# Packing Around a Surface Phenylalanine: A Helical Minibinder for a Bacterial DNA Methyltransferase

## The site

A phenylalanine sits at the surface of this target, a large aromatic ring among acidic, basic and amide side chains. A binder here has to cover something greasy while satisfying neighbors that are charged or polar. The target is a DNA methyltransferase from Brevibacterium, an enzyme of the family that adds methyl groups to DNA; the sequence shown may be only one of its domains. The binder is a small helical protein of 68 residues.

Target sequence: MLDSRSAQDGVEQMDEVVVERVLRIVALVPEGRVVAYGTVGLVASCSARYVGRVMKEFGSNVTWWRVVNAAGVLPEALLPTAREHWEDEGTTHTHEKVSKSAFVDIDDLEELWRTPECLMSIPPANEGRASHKLSPGTTLTPPDSA

Starting binder sequence: PREVLREILRIVLTERLNKEELKELFRRLVEVSGGEPDTAKAYAQVDKFSPRIARFILEYHIFRLLRQ

This is the structural model for those sequences.
Amino acid sequence: MLDSRSAQDGVEQMDEVVVERVLRIVALVPEGRVVAYGTVGLVASCSARYVGRVMKEFGSNVTWWRVVNAAGVLPEALLPTAREHWEDEGTTHTHEKVSKSAFVDIDDLEELWRTPECLMSIPPANEGRASHKLSPGTTLTPPDSA
Amino acid sequence: PREVLREILRIVLTERLNKEELKELFRRLVEVSGGEPDTAKAYAQVDKFSPRIARFILEYHIFRLLRQ
């Protein structure tokens, strides 16, 4: 029957590939920094509104306090908890919003993606079953020697 | 603990896993983490995730725990 929703509208129906891409991009935002919904959307090739939907549905499973609107704000109900995270991470903020100085932009995200010490992999543009494998001995080395 | 985390991570990164296998690895991750709250919360939601999203969320928490 027609209970499969994956074929209807990729933008309106949540496309798993885009969802994963959004979540991986959010996971790249380092401690003490934040990113705007629109910036995530530019990198993920989706609208800011779609990013908001992904964050609403899955955001509690990742670093949601690092994704804010362009003014540096989250919904009021989330602010008390978000401030605790911002304090813990040293994110520059006022009582109500994150400072512009803490924002990462597209260039910052692309630089983070290219960093060899990035522990989270982003799926390559050419999706293939083999593309999910990591090279041995790069990101799995324990930091015991540090 | 860290050896088990690395074992789970290698399986996640190198094996084709169906949803049931992903759930079992997730359950095992919760166990190894001692019921760590963020890991346990994510596992409680695992049935709602597609296999692709479940694999990513599992991978994310393994890396987070290994960095501690």
């Amino acid at each position: 029957m027609l209970d499969s929703r994956s074929a209807q509208d990729g933008v309106e129906q949540m496309d798993e590939v885009v969802v994963e891409r959004v979540l991986r991009i959010v996971a790249l935002v380092p401690e003490g920094r934040v990113v705007a919904y629109g910036t995530v959307g530019l990198v993920a090739s989706c609208s800011a509104r779609y990013v908001g939907r992904v964050m609403k549905e899955f955001g509690s499973n990742v670093t949601w306090w690092r994704v804010v609107n362009a003014a540096g704000v989250l919904p009021e109900a989330l602010l008390p908890t978000a401030r605790e995270h911002w304090e813990d991470e040293g994110t520059t903020h006022t009582h109500e919003k994150v400072s512009k100085s803490a924002f990462v932009d597209i260039d910052d995200l692309e630089e983070l993606w290219r960093t060899p010490e990035c522990l989270m992999s982003i799926p390559p543009a050419n999706e293939g079953r083999a593309s999910h494998k990591l090279s041995p001995g790069t990101t799995l080395t324990p930091p015991d020697s540090a | 603990p860290r050896e088990v985390l690395r074992e789970i991570l290698r399986i996640v990164l190198t094996e084709r896993l169906n949803k049931e296998e992903l759930k079992e690895l997730f359950r095992r991750l919760v166990e190894v983490s001692g019921g760590e709250p963020d890991t346990a919360k994510a596992y409680a939601q695992v049935d709602k995730f597609s296999p692709r999203i479940a694999r990513f969320i599992l991978e994310y928490h393994i890396f987070r725990l290994l960095r501690q």

Every structure and every outcome below is a computed estimate, and none has been tested by experiment.

The phenylalanine is the target's Phe58. Near it lie the target's Glu16, Val19, Glu20 and Arg24 on one helix, and Ser60 and Asn61 just beyond the ring. The binder meets this surface mostly with its helix 4, helped by helix 3 and the loop between them. Each step starts from the incumbent, the best design so far, and a substitution is carried forward only if the variant replaces it.

## Helix 4 beside Arg24 and Phe58

Step 1 is E59R, in the binder's helix 4. It gives a variant predicted to associate with the target less readily than the incumbent, which stays. The binder's Glu59 forms a salt bridge with the target's Arg24. Arg59 instead places a positive charge near that positive residue, and its new contact with the target's Met120 does not make up the difference. Repulsion in place of attraction is the likely reason.

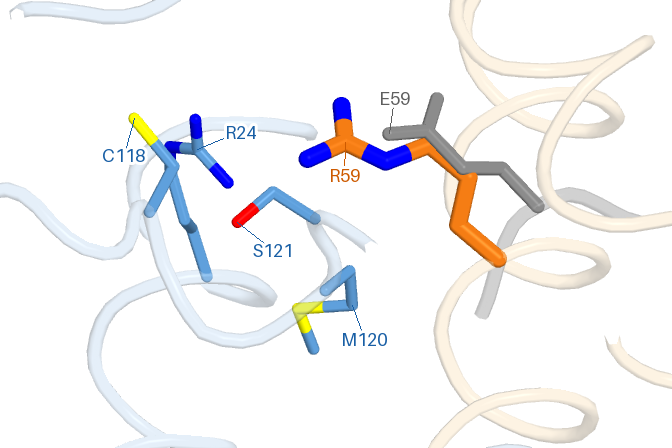
Close-up of E59R near the target's Arg24, Cys118, Met120 and Ser121, with the old side chain gray, the new one orange and the target's residues blue. These views use one predicted model apiece and draw its polar contacts as dashes; the text counts only contacts that most of the models share.

Step 2 is I53R, also in helix 4. Of the two, the incumbent and the I53R variant, the better predicted binder is the incumbent, by a wide margin. Ile53 lies against the target's Val19, Glu20 and Phe58. With arginine there, the model settles on no trustworthy pose, so there are no new contacts to read. A long charged side chain probably suits this largely greasy pocket poorly.

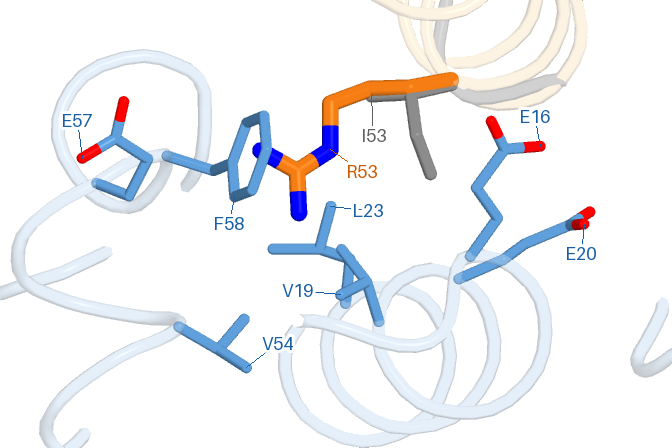
Close-up of I53R, the variant laid onto the earlier design's pose, with the target's Val19, Glu20 and Phe58 among the residues drawn.

Step 3 is R55H, again in helix 4. R55H — predicted call: no real difference, and the incumbent stays. Arg55 sits close to the target's Arg24, like charge facing like. His55 has only marginal contact with Arg24, and the pose moves a little. Easing the repulsion might be expected to help, but the smaller side chain gains no firm contact of its own.

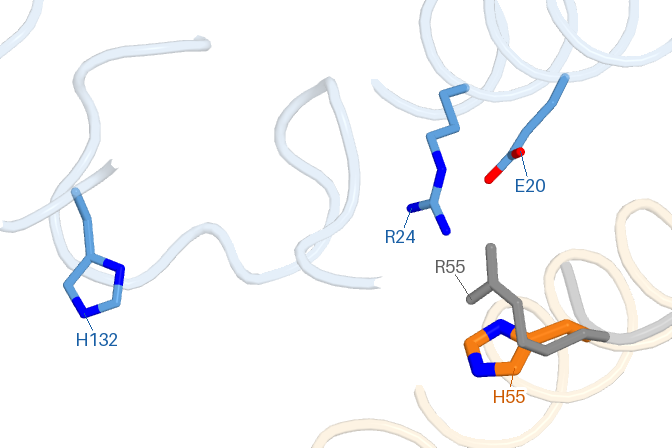
Close-up of R55H, with the target's Glu20, Arg24 and His132 drawn.

## Helix 1, behind the contact surface

Step 4 is L13M, in the binder's helix 1. Once it is made, the binder is expected to grip the target about as tightly as the incumbent does, so the incumbent stays. Neither Leu13 nor Met13 has a lasting contact with the target. The pose moves slightly, and the binder's Phe56 gains the target's Val62 while losing Glu20. Swapping one greasy side chain for another away from the interface plausibly changes little.

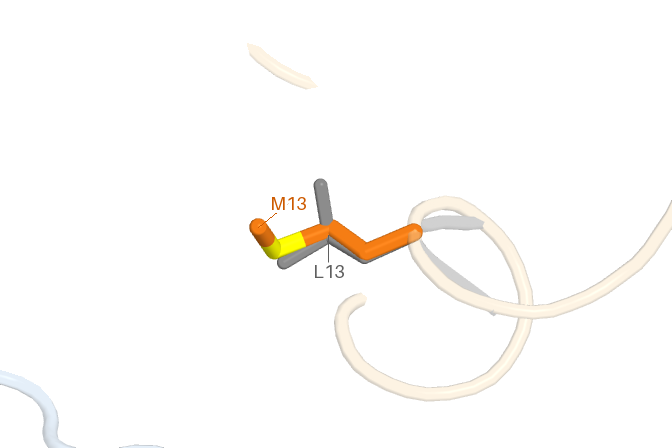
Close-up of L13M, the old binder laid onto the new pose, with no target residue close enough to be drawn.

Step 5 is R10L, also in helix 1. The resulting variant is predicted to associate with the target as readily as the incumbent, which is kept. This substitution removes a positive charge, but neither Arg10 nor Leu10 holds a stable contact with the target. With no partner to lose, the neutral outcome is unsurprising.

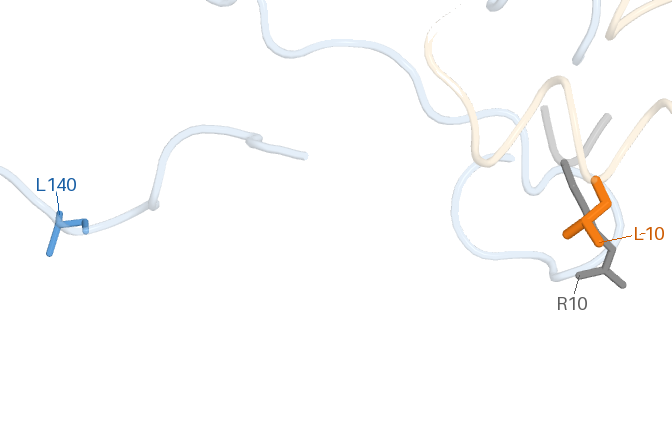
Close-up of R10L, with the target's Leu140 drawn.

## Arg24 and Asn61, at either side of the site

Step 6 pairs R55A with E59W, both in helix 4. Of the two, the incumbent and the double variant, the better predicted binder is the incumbent, by a large margin. Ala55 no longer comes near the target's Arg24, and Trp59 loses the salt bridge that Glu59 makes with it, finding no steady contact in return. The binder's Phe63 also lets go of Met120. The lost salt bridge probably contributes, but the pair cannot be separated here.

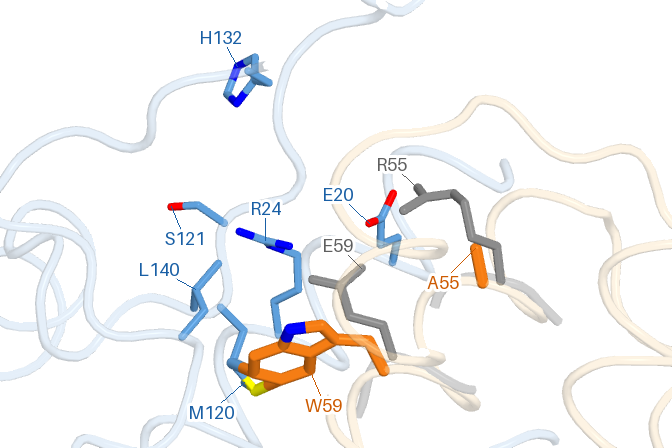
Close-up of R55A and E59W, with the target's Glu20, Arg24, Met120 and Ser121 among the residues drawn.

Step 7 pairs Q45H, in helix 3, with S50N, in the loop before helix 4. Q45H with S50N — predicted call: far worse, and the incumbent stays. Gln45 hydrogen-bonds to the target's Asn61, whereas His45 only grazes it. Asn50 keeps the hydrogen bond that Ser50 makes to the target's Glu16 and rests against that residue as well. These contacts do not account for so large a drop, nor do they show which substitution causes it.

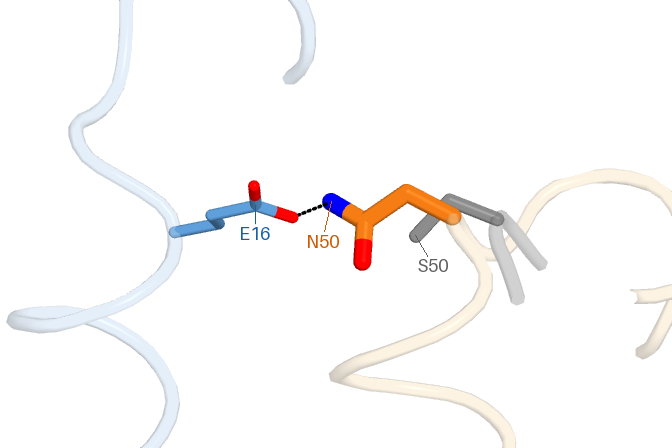
Close-up of S50N, with the target's Glu16 drawn.

Step 8 pairs Q45N, in helix 3, with Y60I, in helix 4. Once both are made, the binder is expected to grip the target far more loosely than the incumbent does, and neither is kept. In the incumbent, Gln45 bonds to the target's Asn61 while Tyr60 covers Ala27, Val62 and Met120. The variant yields no reliable pose, so its contacts cannot be compared. Isoleucine lacks tyrosine's ring and hydroxyl, which may matter, but the blame remains shared.

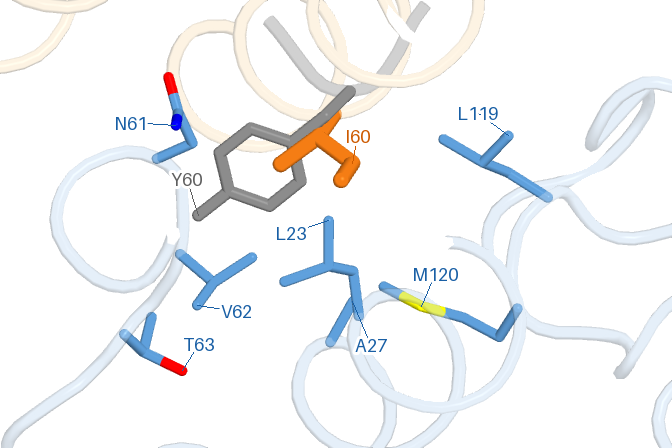
Close-up of Y60I, with the target's Ala27, Val62 and Met120 among the residues drawn.

Step 9 pairs P1S, at the binder's first residue, with Q45N. This variant is predicted to associate with the target as readily as the incumbent, which stays. Residue 1 has no stable contact before or after. Asn45, one carbon shorter than glutamine, loses the hydrogen bond to the target's Asn61. That bond therefore seems dispensable in this setting, unless P1S offsets its loss.

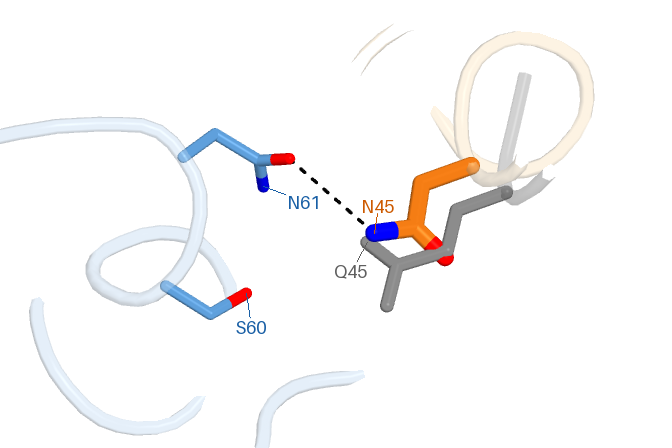
Close-up of Q45N, with the target's Ser60 and Asn61 drawn.

## The acidic face: Glu16 and Glu20

Step 10 pairs R2E, in helix 1, with R52H, in helix 4. Of the two, the incumbent and this variant, the better predicted binder is the incumbent, by a wide margin. Residue 2 has no steady contact in either form. Arg52 forms a salt bridge with the target's Glu20 and lies along Glu16 and Val17. His52 keeps a hydrogen bond to Glu20 and still touches Glu16, but loses the salt bridge and Val17. The weaker charge pairing is a likely cause, though R2E is not excluded.

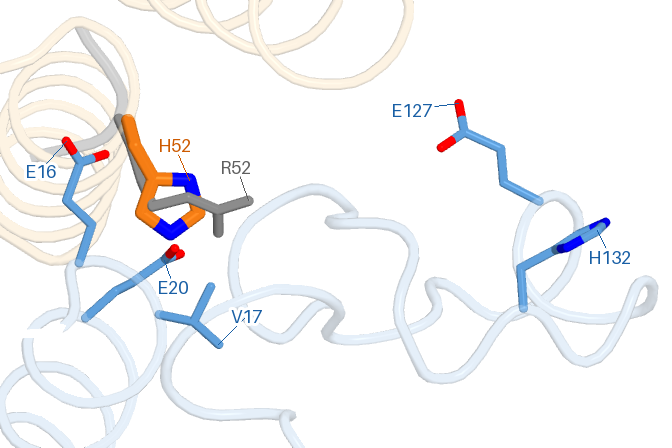
Close-up of R52H, with the target's Glu16, Val17 and Glu20 among the residues drawn.

Step 11 is R6V, in helix 1. R6V — predicted call: no real difference, so the incumbent stays. Neither Arg6 nor Val6 maintains a contact with the target, and the pose moves only somewhat. Charge removed at a distance from the interface appears to cost little.

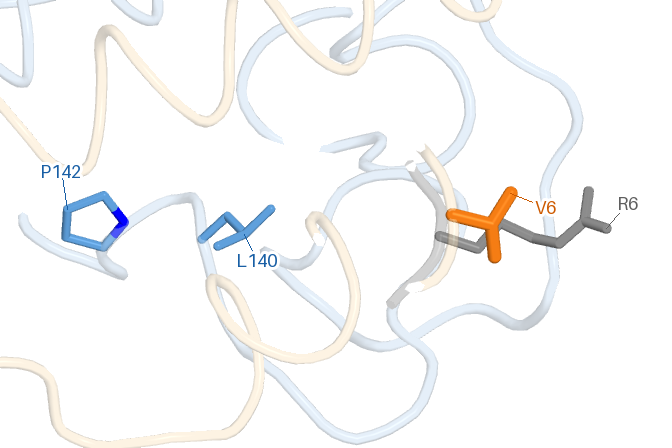
Close-up of R6V, with the target's Leu140 and Pro142 drawn.

Step 12 pairs N18T, in a loop away from the target, with S50P, in the loop before helix 4. Once both are made, the binder is expected to grip the target more tightly than the incumbent does, and the pair is carried forward. Residue 18 has no steady contact in either form. Ser50 hydrogen-bonds to the target's Glu16; Pro50 gives up that bond but rests against both Glu16 and Phe58. Nonpolar proline covering the aromatic ring may explain the gain, though N18T could contribute.

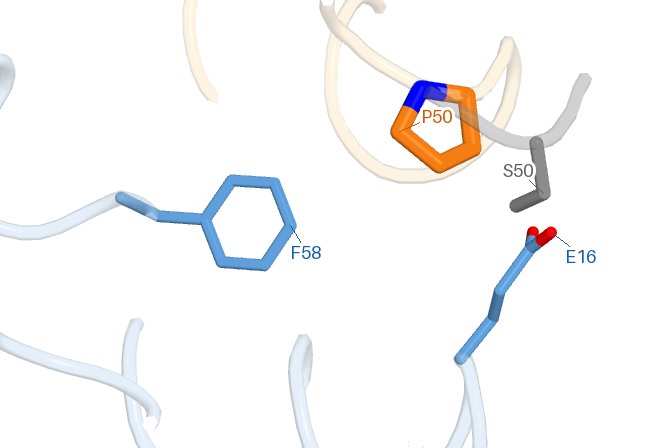
Close-up of S50P, with the target's Glu16 and Phe58 drawn.

Step 13 is E36D, in a binder loop. It gives a variant predicted to associate with the target as readily as the incumbent, which stays. Both side chains are acidic, and neither has a lasting contact with the target. A conservative change outside the interface would be expected to matter little.

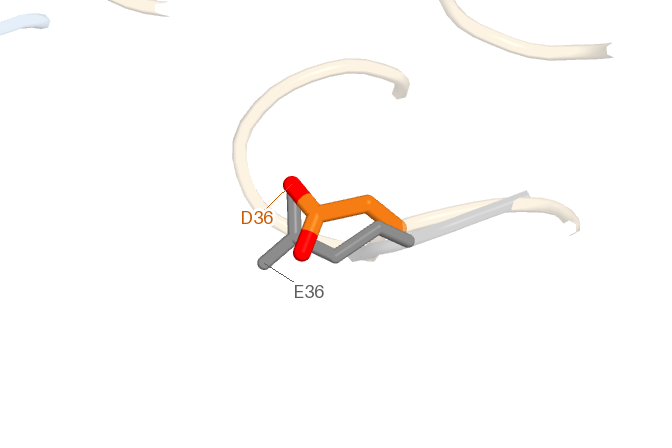
Close-up of E36D, the old binder laid onto the new pose, with no target residue close enough to be drawn.

## Along helix 4, from Ile53 to Phe63

Step 14 is H61N, in helix 4. Of the two, the incumbent and the H61N variant, the better predicted binder is the variant, and the substitution is carried forward. The binder's His61 hydrogen-bonds to the backbone of the target's Asn61, which happens to share its number. The binder's new Asn61 has no stable contact at all. The contacts do not explain this gain.

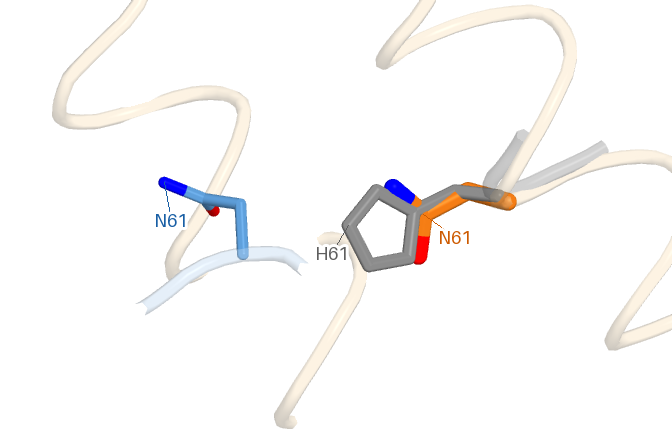
Close-up of H61N in the binder, with the target's own Asn61 drawn.

Step 15 pairs E15D, in a loop, with F56W, in helix 4. E15D with F56W — predicted call: worse, and the incumbent stays. Asp15 makes only a fleeting approach to the target's Arg129. Phe56 lies against the target's Glu20, Leu23 and Arg24; Trp56 keeps all of these and adds Ala27. The contacts would not suggest a loss, though the bulkier ring may fit less comfortably.

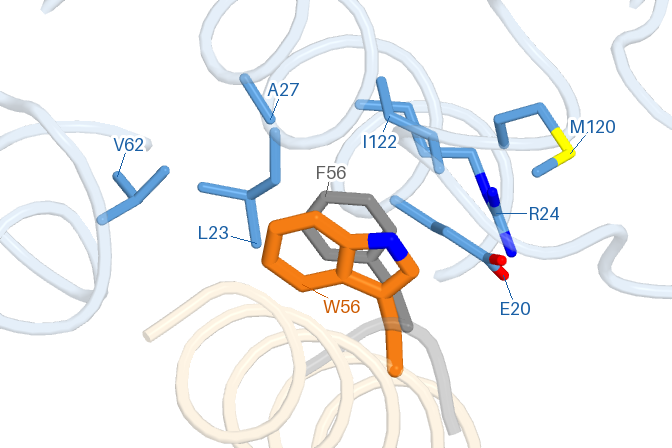
Close-up of F56W, with the target's Glu20, Leu23, Arg24 and Ala27 among the residues drawn.

Step 16 is F63W, further along helix 4. Once it is made, the binder is expected to grip the target about as tightly as the incumbent does, so the incumbent stays. Phe63 touches the target's Met120 and Ser121. Trp63 trades Ser121 for Leu119 and adds a hydrogen bond to Leu119's backbone. One large aromatic appears to substitute for another here, with no predicted benefit from the extra bond.

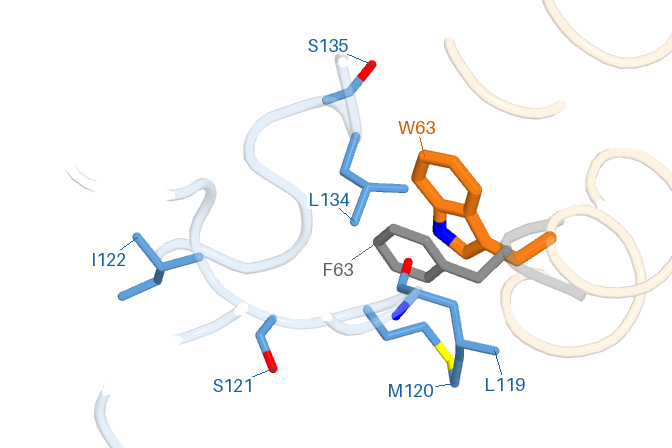
Close-up of F63W, with the target's Leu119, Met120 and Ser121 among the residues drawn.

Step 17 is I53K, back beside Phe58. This variant is predicted to associate with the target less readily than the incumbent, which stays. Lys53 forms a salt bridge with the target's Glu57, hydrogen-bonds to its backbone and still touches Phe58. It loses Val19 and Glu20, however, and the binder adopts a different pose. The new charge pairing probably does not repay the lost greasy contact.

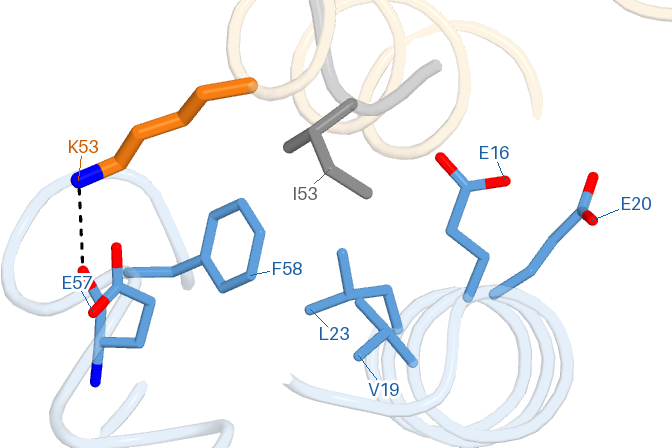
Close-up of I53K, with the target's Val19, Glu20, Glu57 and Phe58 among the residues drawn.

## Helix 3 beside Ser60 and Asn61

Step 18 pairs K41H with A42S, neighbors in helix 3. Of the two, the incumbent and this variant, the better predicted binder is the variant, and both substitutions are carried forward. Lys41 and Ala42 make only slight contact with the target's Ser60 and Asn61. His41 hydrogen-bonds to Ser60 and lies against it, Ser42 hydrogen-bonds to Asn61, and the binder's Phe49 now reaches Asn61 too. Polar side chains meeting polar partners plausibly account for the gain, but the two shares cannot be divided.

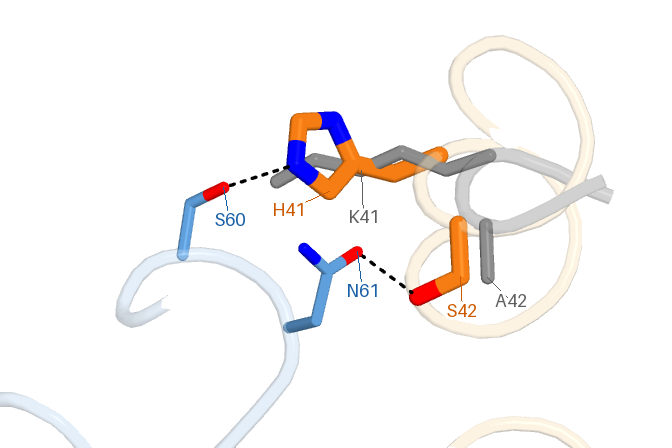
Close-up of K41H and A42S, with the target's Ser60 and Asn61 drawn.

## The complete interface

The overall best is the variant from step 18, which carries N18T, S50P, H61N, K41H and A42S. It is predicted to bind far better than the starting design, and its modeled interface is a confident one.

Final binder sequence: PREVLREILRIVLTERLTKEELKELFRRLVEVSGGEPDTAHSYAQVDKFPPRIARFILEYNIFRLLRQ

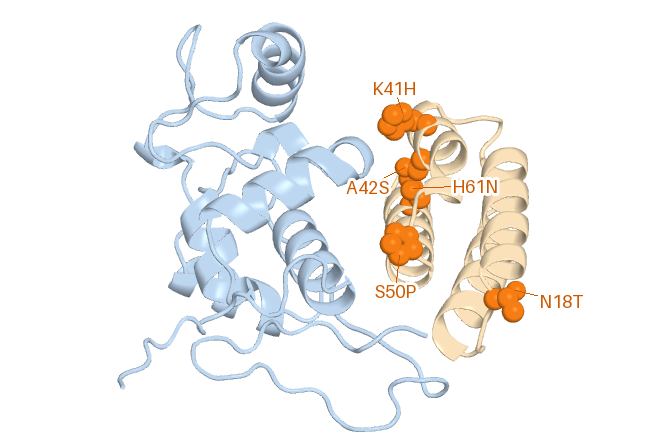
The whole final complex, target pale blue and binder pale orange, with the side chains that differ from the start as orange spheres.

## What this target wants from a binder

The predictions favor a greasy center with matched charges around it. At position 53, beside the target's Val19 and Phe58, they favor isoleucine: arginine and lysine both fare worse, even though lysine finds an acidic partner. At position 50, proline against Phe58 belongs to a favorable pair, while asparagine belongs to a very unfavorable one.

Charge should answer charge. Position 59 calls for an acid facing the target's Arg24; arginine alone is worse there, and tryptophan fails in company with R55A. Position 52 seems to want arginine facing Glu20, though histidine was modeled only alongside R2E. Position 55 accepts histidine without gain.

Large aromatics suit the rest of helix 4. Position 63 takes phenylalanine or tryptophan equally well. Phenylalanine is the safer choice at 56 and tyrosine at 60, although their replacements were each modeled with a second substitution.

Near the target's Ser60 and Asn61, small or medium polar side chains at positions 41 and 42 are favored as a pair. Gln45 also bonds to Asn61, yet losing that bond is not always costly. The gain from asparagine at position 61 is a reminder that contacts do not explain everything. Single changes at helix 1 positions 6, 10 and 13, away from the target, are predicted to matter little. What to avoid above all is a positive charge at position 53 or 59.